# Fitting a helical minibinder to a thioredoxin-like protein

A methionine, flanked by a lysine and a tyrosine, sits on a helix of a thioredoxin-like protein from Polypteridae. That protein was the target of this run, in which a script mutated an 86-residue minibinder and compared each variant with the running best. All structures and outcomes came from computer predictions, and none was confirmed by experiment.

Target sequence: MSYMLPHLHNGWQVDQAILSEEDRVVVIRFGHDWDPTCMKMDEVLYNIAEKVKNFAVIYLVDITEVPDFNKMYELYDPCTVMFFFRNKHIMIDLGTGNNNKINWPMEDNQEMIDIVETVYRGARKGRGLVVSPKDYSTKYRY

Starting binder: DDELLERFRNANPEEQLEILVELYERLRERMQAEGGDSPEIREAMRLIRELINAILEAMRSGRFDERREEFREMFEEILRAIERIQ

Folding the sequences together gives this model.
Amino acid sequence: MSYMLPHLHNGWQVDQAILSEEDRVVVIRFGHDWDPTCMKMDEVLYNIAEKVKNFAVIYLVDITEVPDFNKMYELYDPCTVMFFFRNKHIMIDLGTGNNNKINWPMEDNQEMIDIVETVYRGARKGRGLVVSPKDYSTKYRY
Amino acid sequence: DDELLERFRNANPEEQLEILVELYERLRERMQAEGGDSPEIREAMRLIRELINAILEAMRSGRFDERREEFREMFEEILRAIERIQ
């Protein structure tokens, strides 16, 4: 499924993808196409891409090929999904203690759609932090 | 900056989060402009994320007011970290 989504291959391309969208959320999955956690996340991202295309665009980034963001965003997990809107990093309170990223294998298409839509609605209002429609603290809290 | 600290100290939790999110985004933009690798900016951003998480947890548990002094101290640390960037 990962090969079906667009990839960004250097830091310049990542910056340009984030800058290029005036009215859509830029969703970036950082990780590796071969990682089992990423494969699960990428299946969900692939399945929703057409459904969310009016308000989101999805890109994949290999964190070895593009190491530029690893330290800044602490991309030490096998899979990390982050959201950007109009060149702003949009944080989301998931109840997990990680408000800047999703770093577990999301397996439910509708849950991811709801998250992306929530990010979109809040970001359009000028918010840099939104609250997830579902609380994930009971499943993924460390 | 004493004015920013006083504003933060007097703020309700939603306003504290707005201040922190704005500071976070300003630092992120600065790191992009400087070529993306500043340990001082990364540390300030990390501290901001940590405080945002703590405030969100306090709001969920209903314990914001009892932790207000802790949050003020964490914010002072953030301001000191930002000063070191220069």

The starting binder faced the target with its second and third helices. Helix 2 ran past the target's M72, its N87–H89 loop and its L129 strand. Helix 3 reached M72 too, along with the target's M91, D93 and G97–N100 loop.

## 1. Y24R and N53H

The binder with Y24R and N53H was predicted to be a far weaker hit than the running best. On helix 2, arginine kept the hydrogen bond to target H89 but lost tyrosine's packing against it. On helix 3, histidine lost asparagine's hydrogen bonds to target N99 and the G97 backbone. Either change could have been responsible.

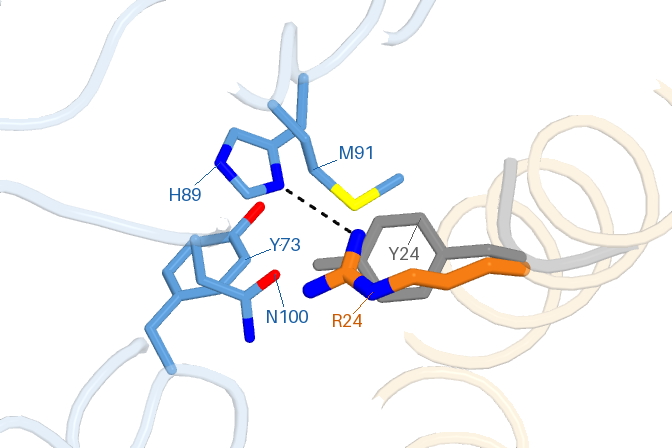
Y24R near target Y73, H89, M91 and N100, with the old side chain gray, the new one orange and target residues blue. Only one of the repeated predictions is pictured each time, with dashes for its possible hydrogen bonds; the discussion ignores those that don't recur across predictions.

## 2. V21H

The V21H variant's affinity was estimated to be far lower than that of the running best. The helix 2 valine had rested against target G128 and L129, whereas the histidine met target M72 in a different pose. A larger, polar ring probably could not fit so close to the target's backbone.

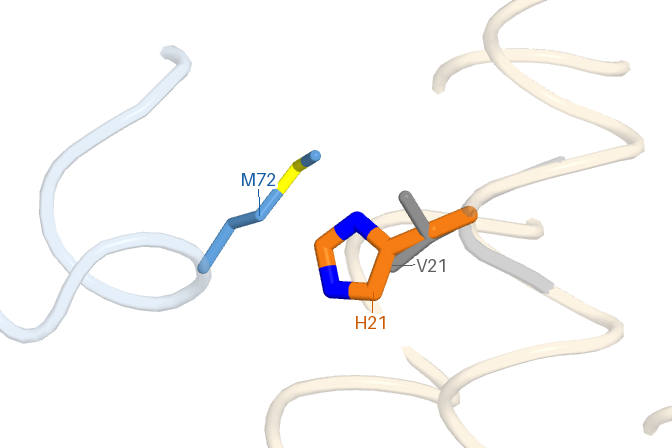
V21H and target M72, with the old binder laid onto the new pose.

## 3. N53Q and E57D

Set against the running best, N53Q with E57D came out far worse in the prediction. No reliable pose emerged. Binder E57 had made no lasting contact, so suspicion fell on glutamine, whose extra carbon may have overshot target G97 and N99. Neither mutation was tested alone.

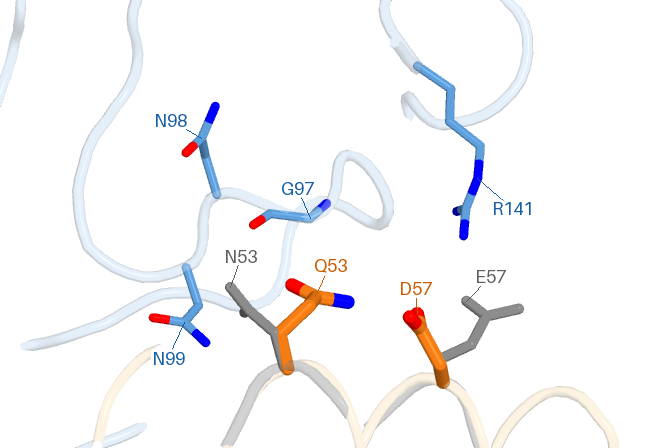
N53Q and E57D laid onto the earlier pose, near target G97, N98 and N99.

## 4. R42Y and M45G

When R42Y and M45G were applied, binding was predicted to weaken sharply. Both original helix 3 residues had touched target M72, and the variant could not be placed with confidence. Glycine removes side-chain packing and tends to loosen helices, though the bulky tyrosine might also have interfered.

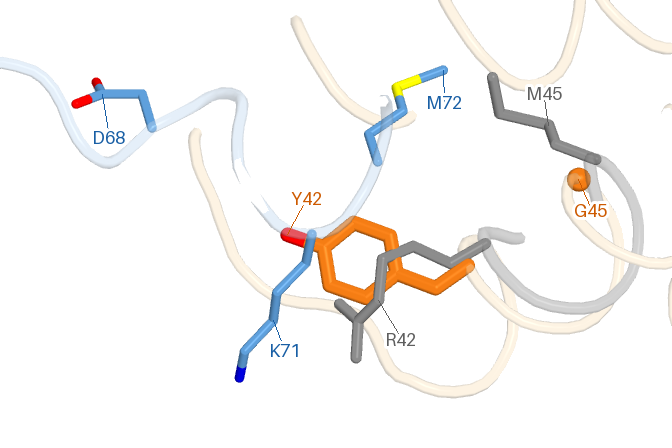
R42Y and M45G near target D68, K71 and M72.

## 5. E25N and R49E

In the model, E25N and R49E made the binder stickier toward the target. This variant became the running best. Binder N25 only grazed target H89, where glutamate had bonded to the backbone, and position 49 traded a salt bridge with target E74 for a hydrogen bond to N100.

The pose shifted, bringing binder Y24 to target N100 and binder R28 against target M72. That resettling may explain a gain that the mutated residues' own contacts did not.

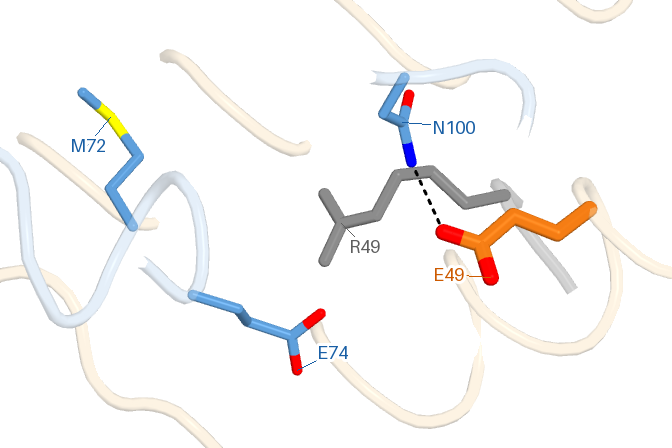
R49E beside target M72, E74 and N100.

## 6. E14K and I52L

With E14K and I52L, the binder was a far weaker predicted hit than the running best. Binder E14 had only brushed target R127, while I52 had leaned on M91. In the new pose, the lysine had no regular partner and the leucine met target W34. Either charge reversal or altered branching could have dislodged the binder.

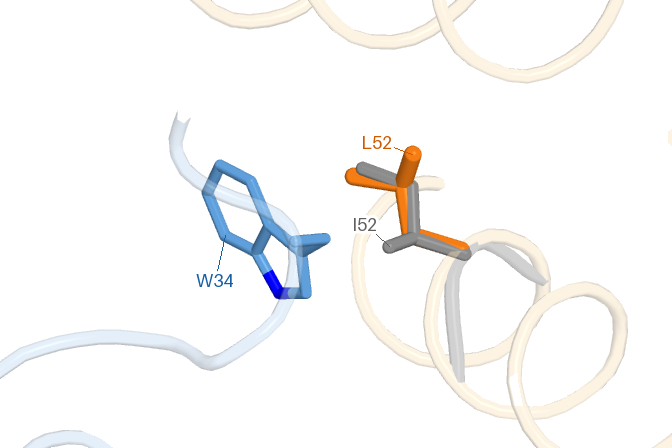
I52L and target W34, with the old binder laid onto the new pose.

## 7. E14K and R28F

Estimated affinity for the E14K, R28F variant fell far below that of the running best. No dependable pose was found. Binder R28 had lain against target M72, Y73 and H89 and hydrogen-bonded to H89 and N100. Phenylalanine cannot supply those bonds, but E14K clouded the comparison.

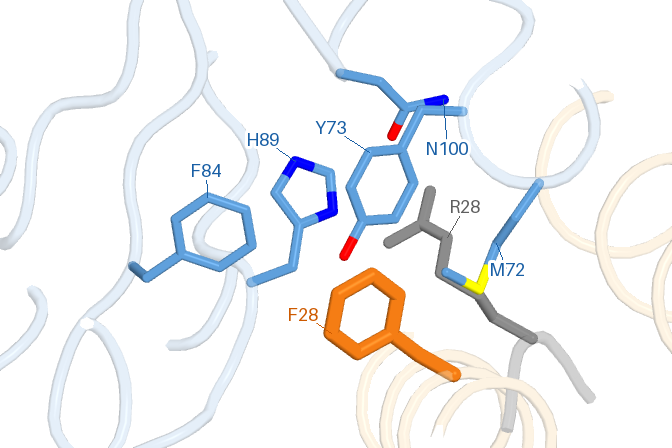
R28F among target M72, Y73, F84, H89 and N100.

## 8. E14K and L56Y

Compared with the running best, E14K with L56Y was predicted to be far worse. Again the pose was unresolved. Binder L56 had nestled against target D93 and L129, where tyrosine may have been too broad. E14K had now appeared in three large losses, and lysine near target R127 could be repelled, but it was never isolated.

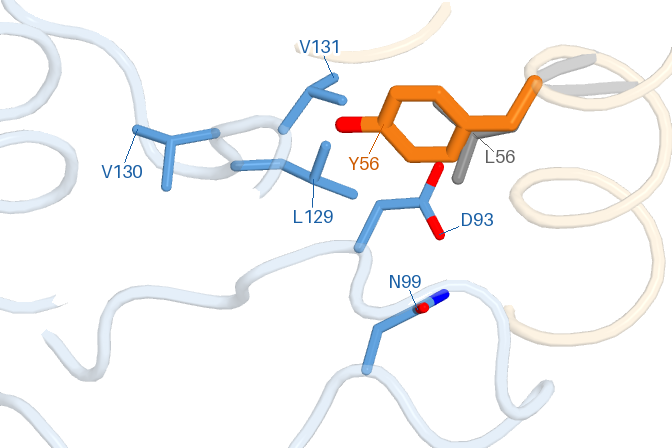
L56Y laid onto the earlier pose, near target D93, N99 and L129.

## 9. N25D and R28A

With N25D and R28A applied, binding was expected to stay about the same. The running best was kept. Binder position 25 still just skimmed target H89, while alanine gave up arginine's network for a faint touch on target M72. The contacts did not explain why this cost so little.

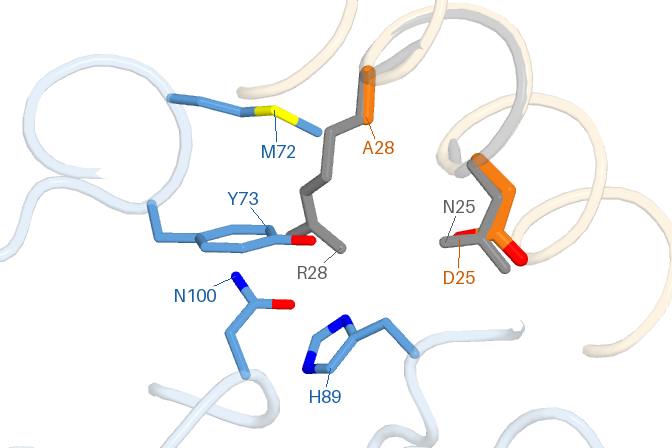
R28A and N25D near target M72, Y73, H89 and N100.

## 10. M31Y

M31Y rendered the modelled binder stickier than the running best, and was carried forward. The helix 2 methionine had scarcely reached target M72, but tyrosine packed against it. Aromatic rings pair well with methionine's sulfur, which plausibly helped. Binder Y24 also returned to target H89, and binder N25 settled against K88.

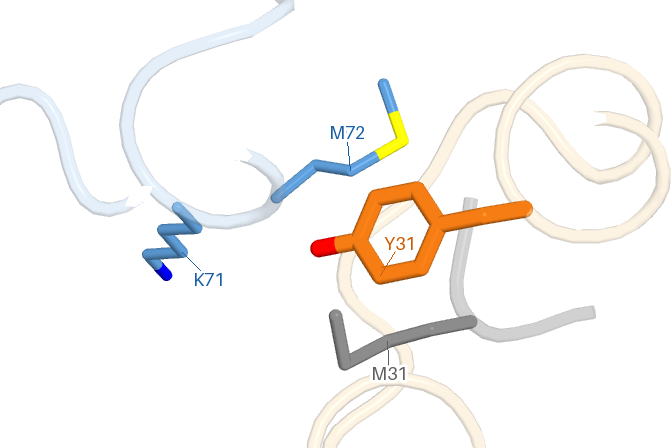
M31Y beside target K71 and M72.

## 11. L56A and R60Y

The binder carrying L56A and R60Y was predicted to be a much weaker hit than the running best. It had no convincing pose. These helix 3 mutations removed the leucine lying against target D93 and L129 and the arginine that formed a salt bridge with D93. Losing both together may have unmoored this end.

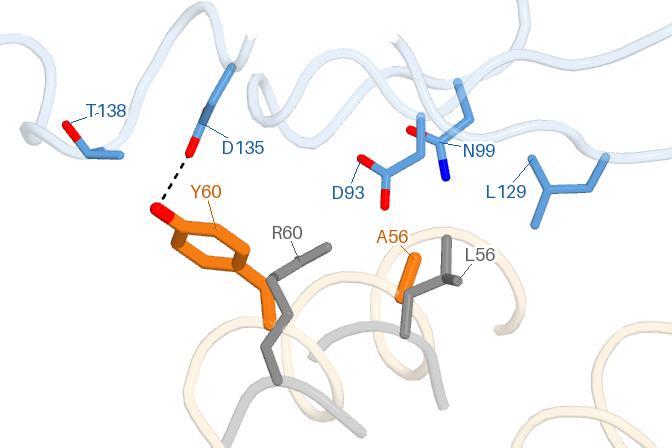
L56A and R60Y near target D93, L129 and D135.

## 12. R28Q

The R28Q variant's computed affinity was far lower than that of the running best. Binder R28 had by now been hydrogen-bonding to target Y73 and the N87 backbone. The shorter glutamine only packed against target M72 and Y73, and binder Y24 left target H89. Arginine's reach seemed to matter more in this arrangement than when alanine was tried.

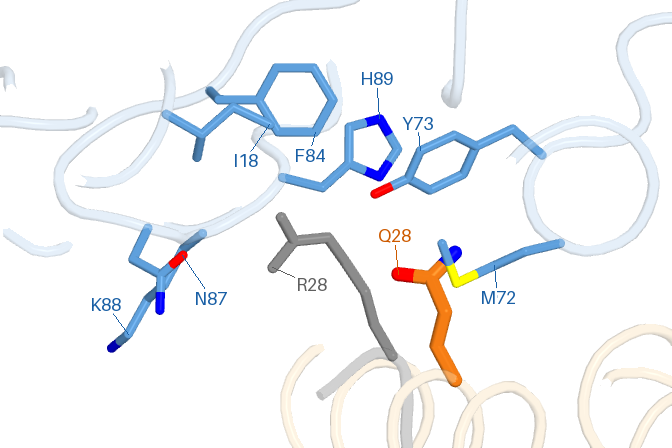
R28Q among target M72, Y73, N87, K88 and H89.

## 13. R28K

Against the running best, R28K was predicted to be worse. The loss was smaller than with glutamine. Lysine touched target M72 and hydrogen-bonded to H89, but missed Y73 and N87, and binder Y24 again left target H89. Positive charge apparently could not replace arginine's flat tip, which donates several hydrogen bonds at once.

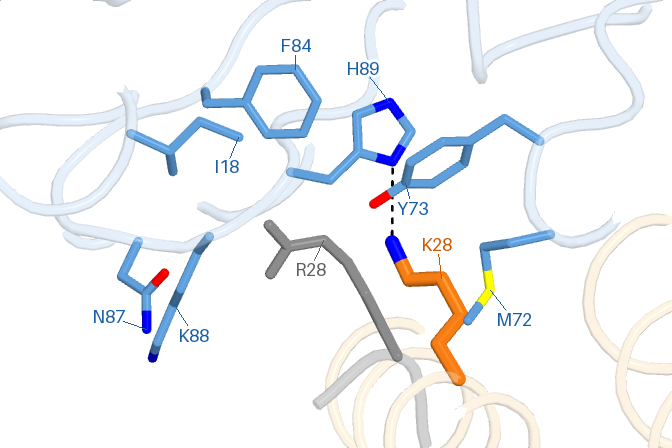
R28K among target M72, Y73, N87, K88 and H89.

## 14. L17A and Q32R

When L17A and Q32R were applied, binding was predicted to strengthen. Both joined the running best. Binder R32 turned a hydrogen bond with target D15 into a salt bridge and lay along target F69 and M72.

Further up helix 2, alanine gave up most of leucine's contact with target L129, while binder E18 gained hydrogen bonds to the target's G128 and L129 backbone. The smaller residue may have made room, so either mutation could have contributed.

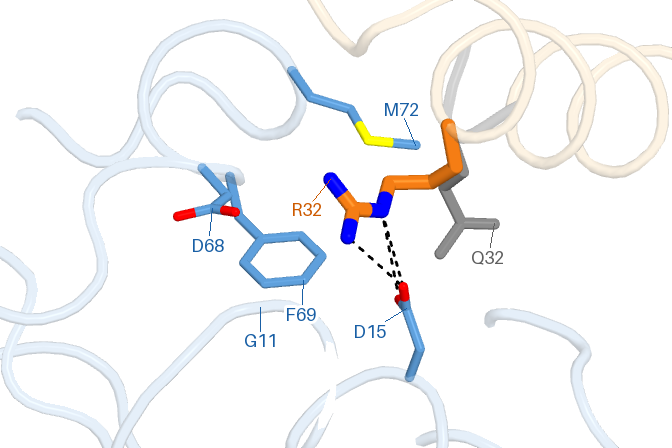
Q32R near target D15, F69 and M72.

## 15. E57K and R60E

In the model, E57K and R60E left the binder about as sticky as the running best. Neither was kept. Binder position 57 still had no consistent partner, and position 60 lost its salt bridge with target D93 and sat near the like-charged D135. That bridge appeared dispensable here.

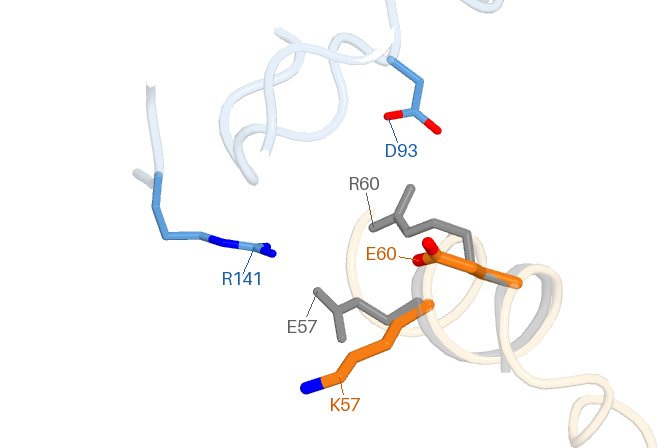
R60E and E57K with target D93 and R141.

## 16. L56R

The L56R binder was predicted to be a comparable hit to the running best, which stayed in place. Arginine preserved the packing on target D93 and L129 and added a salt bridge to D93, while binder N53 lost its bond to target N99. The long aliphatic stem probably stood in for leucine.

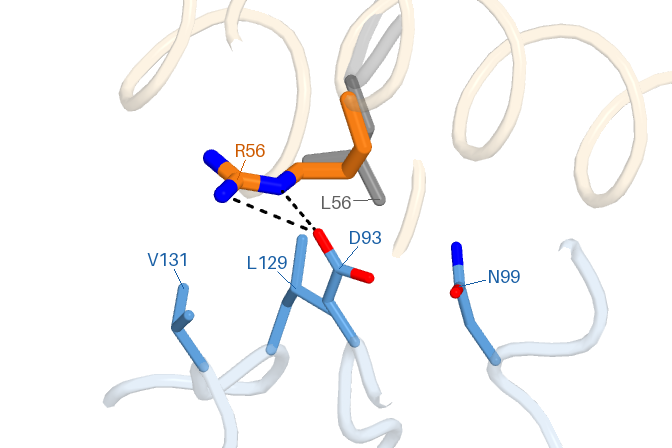
L56R near target D93, N99 and L129.

## 17. Y24F and E49R

The Y24F, E49R variant's affinity was estimated to be close to that of the running best. It was not adopted. Phenylalanine lost the hydrogen bond to target H89 but packed against Y73, H89 and M91, suggesting that the ring mattered more than the hydroxyl. Binder R49 restored the salt bridge to target E74, with no net benefit for the pair.

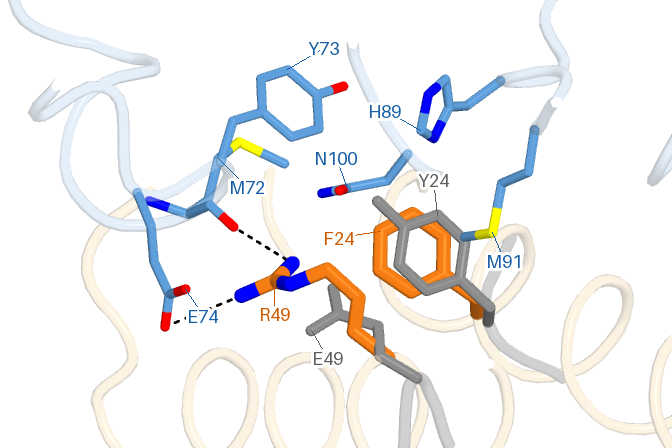
Y24F and E49R near target Y73, E74, H89, M91 and N100.

## 18. R42L and N53A

R42L with N53A was computed to be roughly equivalent to the running best, and was set aside. Leucine still touched target M72, and binder R46 took over the hydrogen bond to its backbone. Alanine hardly reached target G97 and N99, so the earlier losses involving binder position 53 may have reflected crowding or the accompanying mutations.

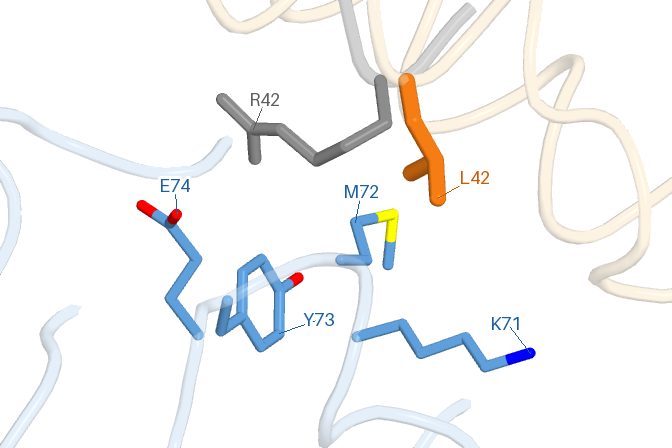
R42L beside target K71, M72, Y73 and E74.

## 19. R28F and G36H

Once R28F and G36H were applied, binding was expected to weaken greatly. Phenylalanine touched target M72 and Y73 but lost arginine's hydrogen bonds, and binder Y24 left target H89, echoing the glutamine and lysine variants. In the binder's loop, histidine lost glycine's glancing contact with target D68 and may also have strained the turn.

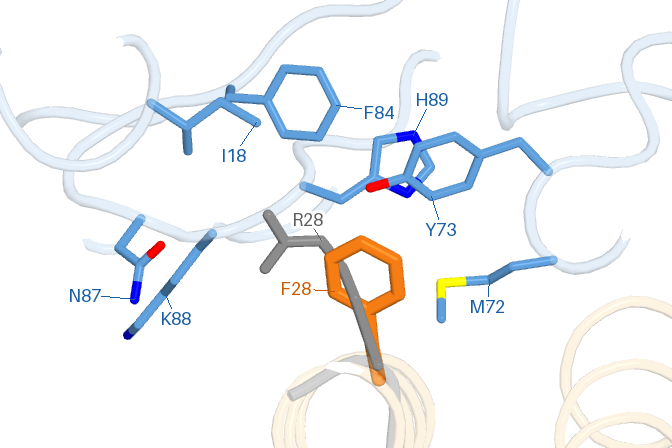
R28F among target M72, Y73, F84, N87 and H89.

## What this target wants

The overall best was variant 14, carrying L17A, E25N, M31Y, Q32R and R49E. It was predicted to bind far better than the starting design, with a confidently modelled interface.

Final binder: DDELLERFRNANPEEQAEILVELYNRLRERYRAEGGDSPEIREAMRLIEELINAILEAMRSGRFDERREEFREMFEEILRAIERIQ

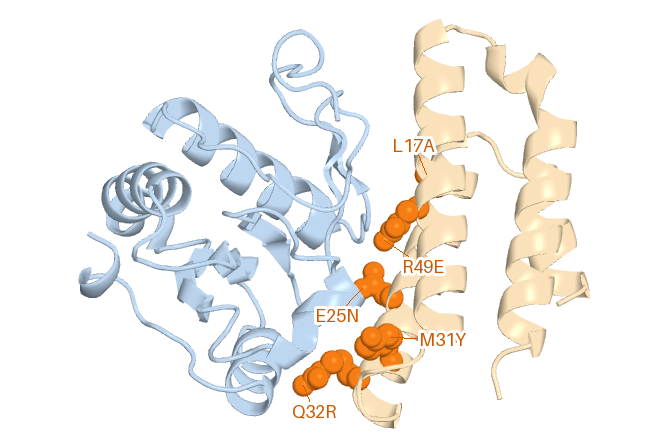
The final complex, with the target pale blue, the binder pale orange and side chains that differ from the start as orange spheres.

The predictions favored surrounding target M72 from helix 2, with tyrosine at binder position 31 and arginines at 28 and 32. The first arginine reached target Y73 and N87, and the second paired with D15, though its benefit was inseparable from that of L17A. They also favored an aromatic ring at binder 24 against target H89 and M91, and a compact valine at 21.

On binder helix 3, I52 covered target M91, and position 56 accepted leucine or arginine against target D93 and L129. Charge at binder 49 and 60 appeared negotiable, as did the hydrogen bonding at 53.

The clearest mutations to avoid were V21H and, once Y31 was present, R28Q and R28K. Lysine at binder 14, phenylalanine at 28, glycine at 45, leucine at 52, larger residues at 53, and alanine or tyrosine at 56 were also suspect, although each lost predicted affinity only alongside another mutation.